# Mutating a minibinder against a bacterial SCP orthologue domain

The target was a bacterial SCP orthologue domain-containing protein from Actinomycetota, possibly a single domain of it.

Target sequence: MPARLRVQPPAEVAAARARIAEATAAGTTPERADLRLLVKHYLAVLETRAPGRSVEVRVPPFAAVQVIEGVRHTRGTPPAVIETDAATWIALATGELDWTAATDAGRVVASGERTDLTPYLPLD

Starting binder, 70 residues: DRELERKLDEFIDEFPDYFGYLFYDFKGDRYGDYRDYYRYRDHRREFYDYLQRRYPREFGREFREWLREQ

Computed backbone of the complex, before any changes:
């Protein structure tokens, strides 16, 4: 079993969010370490709030988890799947982007049943 | 090519919370570090093939972006 993701200390989360906001305002690429920290943090929060193995959430290349109670998928069979990039995932998690807006804009790849994360968002 | 393979190993090793998940999805629960398991002869080739088959676009894209930053 891969190690479970851990929520990160609040001060580190806040600092990473501030650095990403600064990079975005400056038109520069956010640091990979800041993206990694926030992606892992918010996936860990989701896993804690909605434990289960019915929906796979992937944020390449930083992390992936299974969440939400329901019918379990066997290995090698795709579960219900949500995929986003890091910026989209962080924006959803912080409430800066609505789930519906993200899906309408094609910023989330979602396939299978019960992939609507609206009931769990935001995660901050 | 051996250099490309070494870079791919480095990429996979750098993102354990992603590739560790994908490896356990591919092979099932195993005790220990996925990085030790995938590097054995048959597991490395099988894991690369699995990644290319199952995640062809995001795996190729993410690896190319990572290479650019090295």
């Amino acid at each position: 079993m891969p190690a479970r993701l851990r929520v990160q200390p609040p001060a580190e989360v806040a600092a990473a969010r501030a650095r990403i906001a600064e990079a975005t305002a400056a038109g520069t690429t956010p640091e990979r370490a800041d993206l990694r920290l926030l992606v892992k943090h918010y996936l860990a929060v989701l896993e804690t709030r909605a434990p289960g193995r019915s929906v796979e959430v992937r944020v390449p290349p930083f992390a992936a988890v299974q969440v939400i109670e329901g019918v379990r998928h066997t290995r090698g069979t795709p579960p219900a799947v949500i995929e986003t990039d890091a910026a989209t995932w962080i924006a959803l998690a912080t409430g800066e982007l609505d789930w519906t807006a993200a899906t309408d804009a094609g910023r989330v790849v979602a396939s299978g049943e019960r992939t609507d994360l609206t009931p769990y968002l935001p995660l901050d | 090519d051996r250099e490309l393979e070494r870079k791919l190993d480095e990429f996979i090793d750098e993102f354990p919370d992603y590739f560790g998940y994908l490896f356990y999805d591919f092979k099932g629960d195993r005790y220990g570090d996925y990085r030790d398991y995938y590097r054995y002869r048959d597991h490395r080739r099988e894991f690369y093939d699995y990644l290319q088959r199952r995640y062809p676009r995001e795996f190729g894209r993410e690896f190319r972006e990572w290479l650019r930053e090295q």

The target's site combined basic helix residues (R32, R36, K40), strand residues (E56, R58, F62 to Q66) and loops, including P60, P61 and the N-terminus. The binder met it mainly through helices 1, 2 and 4.

All structures and binding changes came from a structure prediction model, not from experiments. Each candidate was built on and compared with the template, the best design up to that point.

## F11Y + W66H

F11Y + W66H was predicted to impair binding severely. In the template, F11 of helix 1 rested against target P61, and W66 of helix 4 grazed target R32. The candidate could not be placed reliably, so whether either more polar ring was responsible remained unclear.

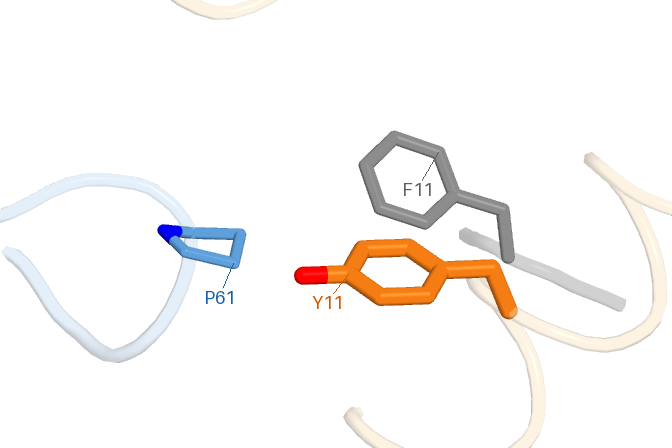
F11Y overlaid on the template's pose near target P61, with the old side chain gray, the new one orange and target residues blue. Each close-up shows one of several predicted models, with close polar atoms joined by dashes; the description keeps to bonds found in a majority of the models.

## Y21G + L22D + G28N

With Y21G + L22D + G28N, all in helix 2, computed binding went down sharply, and no dependable pose emerged. Binder Y21 had hydrogen-bonded to target E56 and Q66 and covered A64 and V65, while the other two positions made little contact. Losing that ring was a plausible cause, as was adding an acid near target E56.

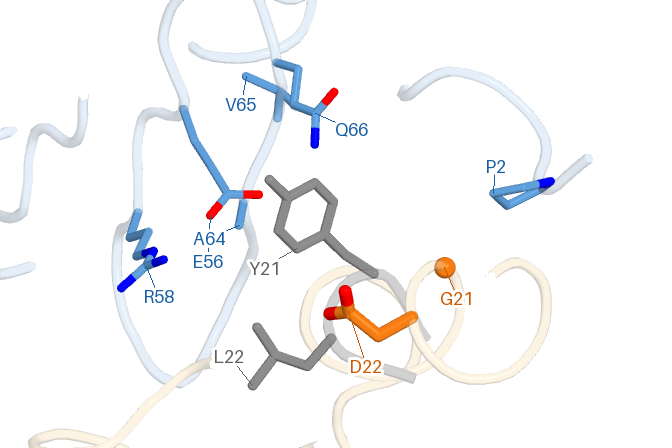
Y21G + L22D with target E56, R58 and A64 to Q66.

## D25R + G28I + E62H

The D25R + G28I + E62H candidate was expected to be a stronger binder. In helix 2, D25 had faced the like charge of target E56, whereas arginine formed a salt bridge with it and reached target G76 and P78. Binder I28 met target T74, and binder R30 gained a backbone hydrogen bond with target R75. In helix 4, H62 kept the contacts with target P60 and P61.

Turning repulsion into attraction probably helped, though no mutation was tested alone. All three were carried forward.

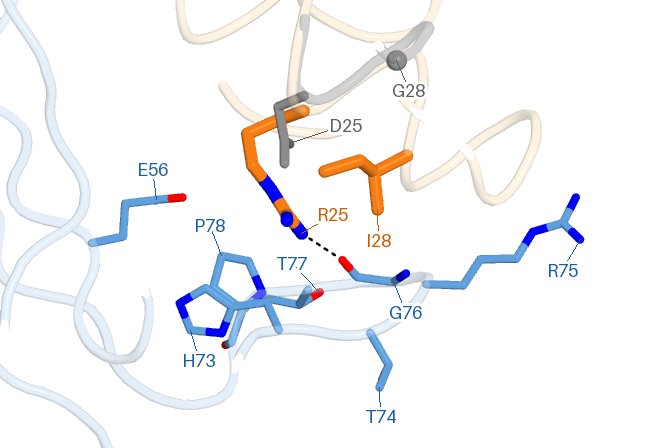
D25R + G28I with target E56 and H73 to P78.

## Y18F + Y21V + R25Y

Y18F + Y21V + R25Y, in helix 2, was predicted to destabilize the complex greatly. Binder F18 preserved the tyrosine's contacts, but V21 lost the hydrogen bond to target E56, and Y25 lost the salt bridge to it. Leaving that acid without these partners may have been costly.

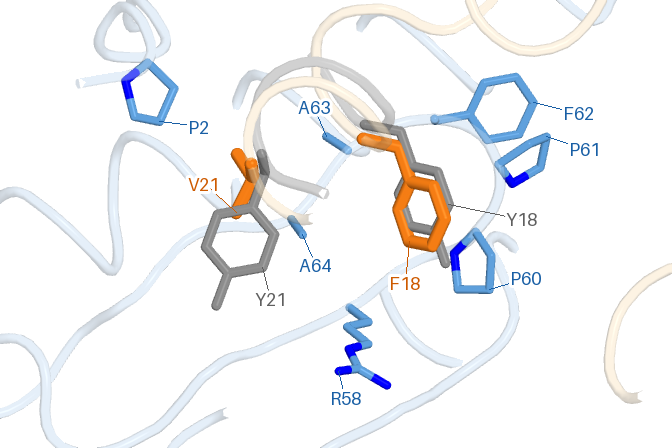
Y18F + Y21V with target P2, R58 and P60 to A64.

## E14L + D17F + Y24W

Computed binding fell steeply with E14L + D17F + Y24W, and the pose became uncertain. Binder E14 and D17 had formed salt bridges with target R36 and K40, respectively, and binder Y24 had hydrogen-bonded to target R53. Hydrophobic replacements for the acids presumably suited this basic patch poorly.

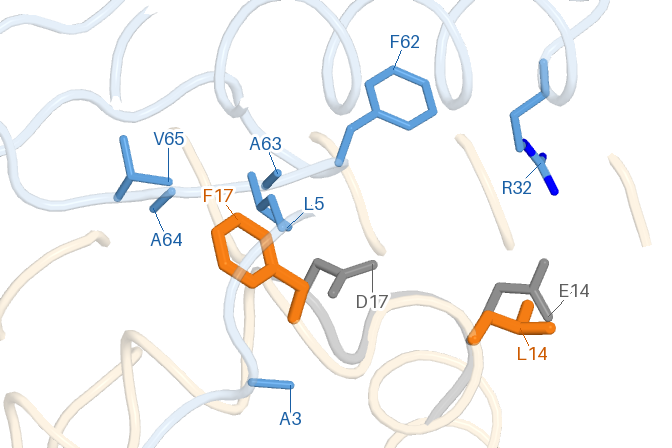
E14L + D17F overlaid on the template's pose near target L5, R32 and F62 to V65.

## D17Q + Y18W

D17Q + Y18W was expected to give a much weaker binder. No reliable placement was found. Glutamine removed the charge that had paired with target K40, and tryptophan may have been too bulky for the surface around target P60, P61, A63 and A64.

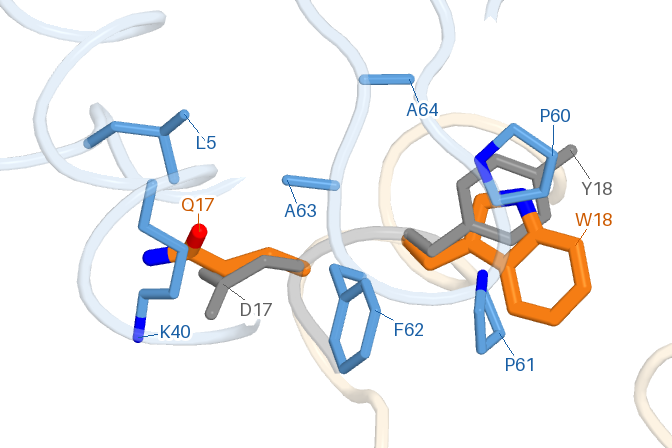
D17Q + Y18W overlaid on the template's pose near target K40 and P60 to A64.

## F11I + I28V + E58G

F11I + I28V + E58G sent computed binding far down. Binder I11 no longer reached target P61, and V28 traded contact with target T74 for a glancing one with R75. Glycine removed an acid near target E83, but any relief may have been outweighed by lost packing or a more flexible helix 4.

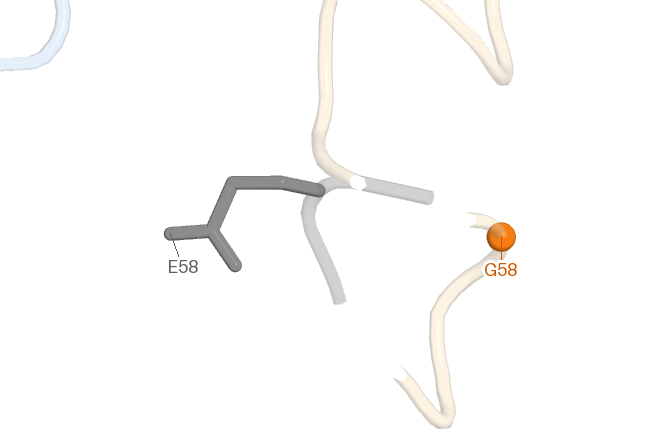
E58G, with the old binder overlaid on the new pose and no target residue close enough to draw.

## D49R + E58S + G60R

D49R + E58S + G60R was predicted to stabilize the complex. Binder S58 only brushed target P60 and E83, and neither R49 in helix 3 nor R60 in helix 4 held a steady contact. Serine may have relieved repulsion from target E83 at less cost to the helix than glycine, though the arginines could have acted indirectly. This candidate became the template.

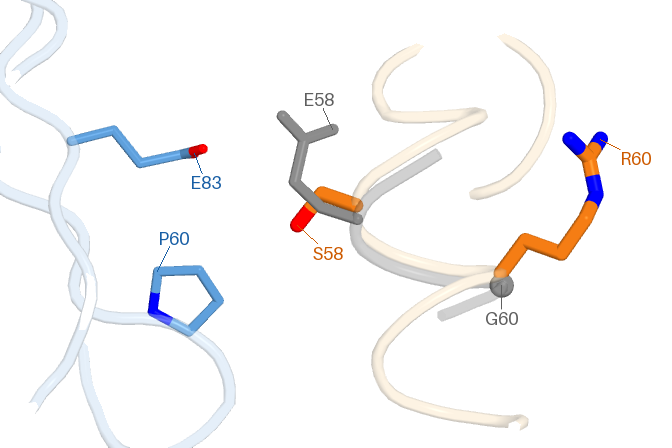
E58S + G60R with target P60 and E83.

## F11L + Y18F + R25Y

A far weaker binder was expected from F11L + Y18F + R25Y. The pose shifted, binder L11 lost touch with target P61, and Y25 exchanged the salt bridge to target E56 for a hydrogen bond to Q66. Binder F18 stayed on its patch, making the other two mutations likelier causes.

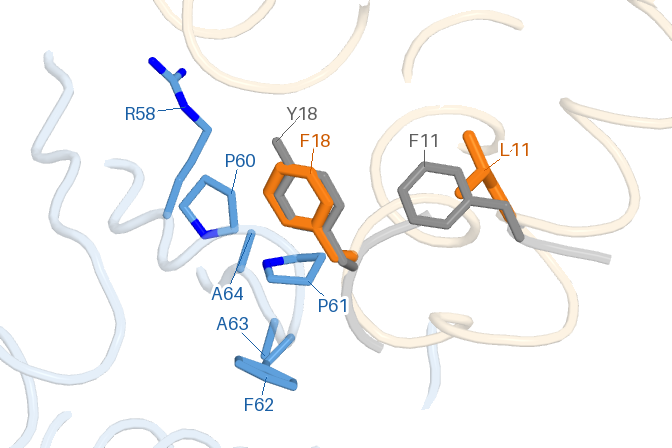
F11L + Y18F with target R58 and P60 to A64.

## L22Y + Y24N + R30Y

L22Y + Y24N + R30Y, in helix 2, was predicted to impair binding heavily. Binder Y22 gained hydrogen bonds to target E56 and R58, but binder R25 lost its salt bridge. The smaller N24 let go of target M1 and P2, and Y30 of target R75. The new bonds apparently could not repay these losses.

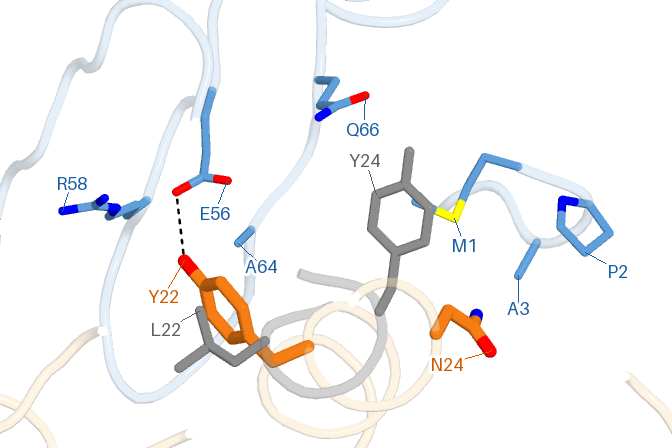
L22Y + Y24N with target M1, P2, E56 and R58.

## K27M + Y55F

Computed binding went up with K27M + Y55F, and both mutations joined the template. Position 27 in helix 2 had no steady target contact before or after, and binder loop residue F55 lay against target R58 as the tyrosine had. The contacts did not explain the gain.

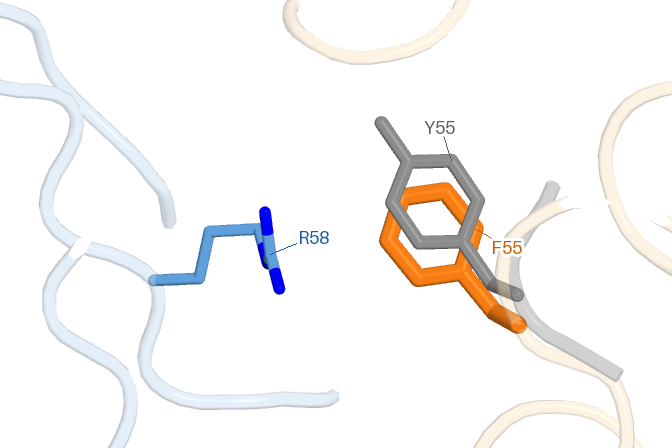
Y55F beside target R58.

## F15Y + H62E + E69D

F15Y + H62E + E69D left computed binding about the same, so the template stood. Binder loop residue Y15 still lay against target R36, P61 and F62 and hydrogen-bonded to R32, while binder E14 lost its salt bridge to that arginine. Both helix 4 replacements kept their contacts. Retaining the ring at 15 and the acid at 69 probably made the changes tolerable.

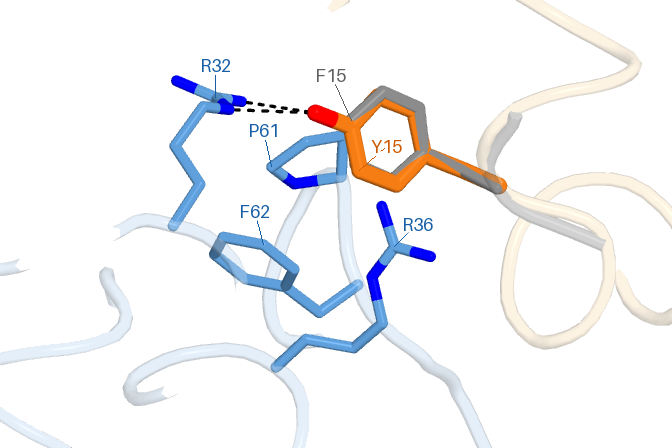
F15Y with target R32, R36, P61 and F62.

## D17M + Y21H + R25Y

For D17M + Y21H + R25Y, the prediction was a greatly destabilized complex, with no trustworthy pose. The mutations removed the charged partners of target K40 and E56 and shrank the ring spanning target A64 to Q66. Any of these could have contributed.

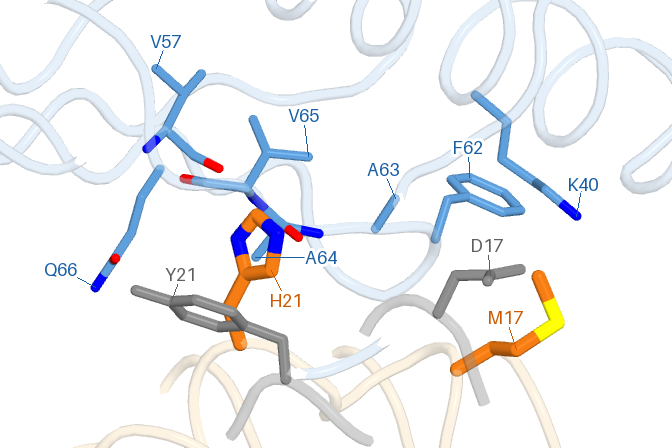
D17M + Y21H overlaid on the template's pose near target K40 and F62 to Q66.

## Y18E + Y34A

With Y18E + Y34A, computed binding dropped a long way and the binder's placement was unresolved. Binder Y18 had covered target P60 to A64, a largely nonpolar stretch likely to disfavor glutamate. Alanine also removed the loop ring that had touched target M1.

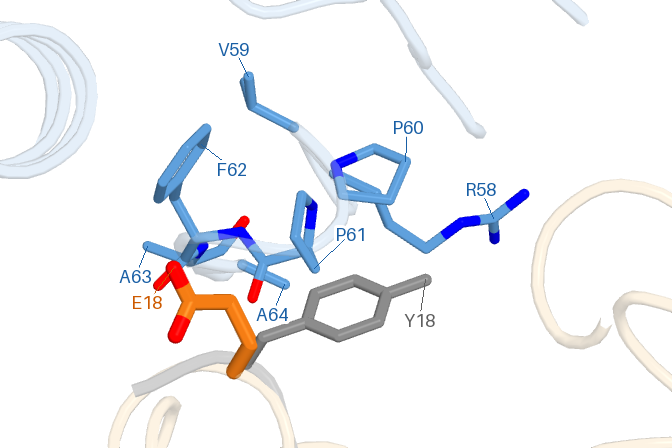
Y18E overlaid on the template's pose near target R58 to A64.

## F15I + Y24I + F55D

The F15I + Y24I + F55D candidate was expected to bind far more weakly and had no convincing pose. Binder F15 had nestled among target R32, R36, P61 and F62, while Y24 met the target's N-terminus and F55 its R58. The replacements may have lacked the broad faces these rings offered.

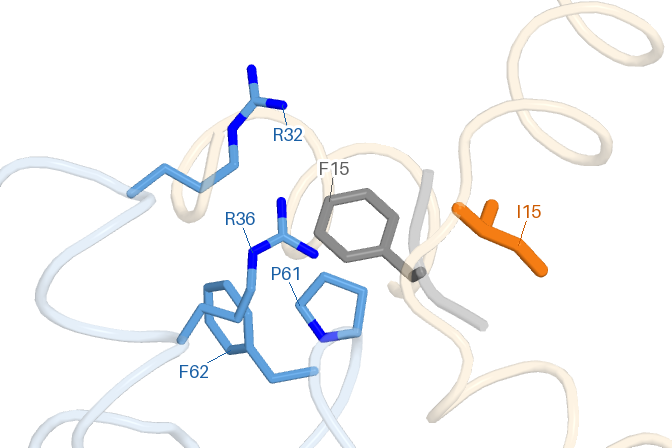
F15I overlaid on the template's pose near target R32, R36, P61 and F62.

## F15L + G20V

F15L + G20V was predicted to impair binding drastically, leaving the pose in doubt. Leucine lacked an aromatic face for target R32 and R36. Valine may also have crowded target P2, which the helix 2 glycine had only skimmed.

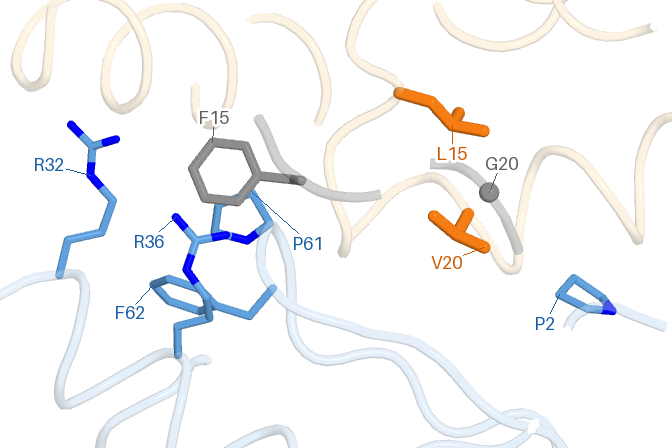
F15L + G20V overlaid on the template's pose near target P2, R32, R36, P61 and F62.

## F15M + R25Y

After F15M + R25Y, computed binding was much lower and the binder adopted a different pose. Binder M15 retained only target P61, while Y25 lay against target V65 and Q66 instead of engaging E56 and H73. Weakening both anchors plausibly let the binder move.

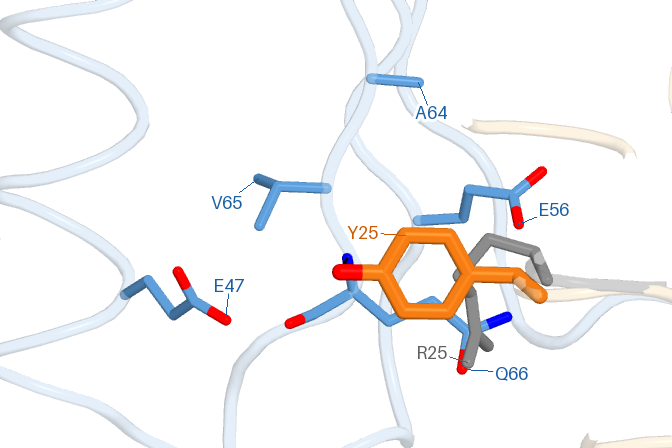
R25Y, with the old binder overlaid on the new pose, near target E56 and A64 to Q66.

## Y21F + Y24L + Y34F

Y21F + Y24L + Y34F was expected to yield a weaker binder. Binder F21 kept its packing but lost the hydrogen bonds to target E56 and Q66. Binder L24 still touched target M1 and P2, whereas F34 lost M1. The result suggested a role for the hydroxyl at 21 without isolating it.

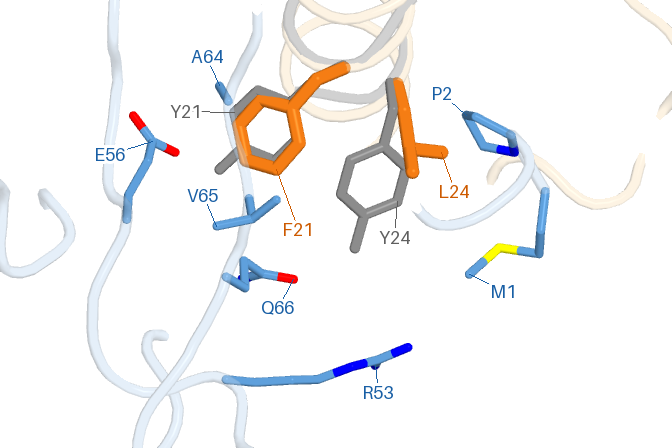
Y21F + Y24L with target M1, P2, E56 and A64 to Q66.

## The final design and what the target favored

The best design carried D25R + K27M + G28I + D49R + Y55F + E58S + G60R + E62H. It was expected to be a much stronger binder than the start, and its interface was predicted with confidence.

Final sequence: DRELERKLDEFIDEFPDYFGYLFYRFMIDRYGDYRDYYRYRDHRREFYRYLQRRFPRSFRRHFREWLREQ

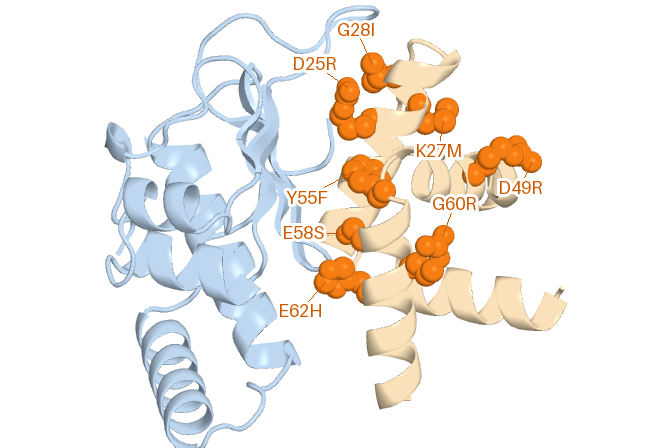
The final complex, with the target pale blue, the binder pale orange and side chains that differ from the start as orange spheres.

Because mutations always came in groups, the preferences at single positions were inferences. The predictions favored an aromatic core: binder F11 against target P61, phenylalanine or tyrosine at 15 beside target R32 and R36, and Y18 across target P60 to A64. They also favored binder Y21, hydrogen-bonded to target E56 and Q66, and tyrosines at 24 and 34 by the target's N-terminus.

Around that core, they favored matched charges: binder acids at 14, 17 and 69 facing the target's basic helix residues, arginine at 25 facing target E56, and neutral serine at 58 near target E83. Binder position 62 accepted histidine or glutamate. The changes they disfavored were aliphatic replacements at 11, 15 or 21, loss of the acid at 17, and tyrosine at 25, each of which appeared only in candidates with much lower computed binding.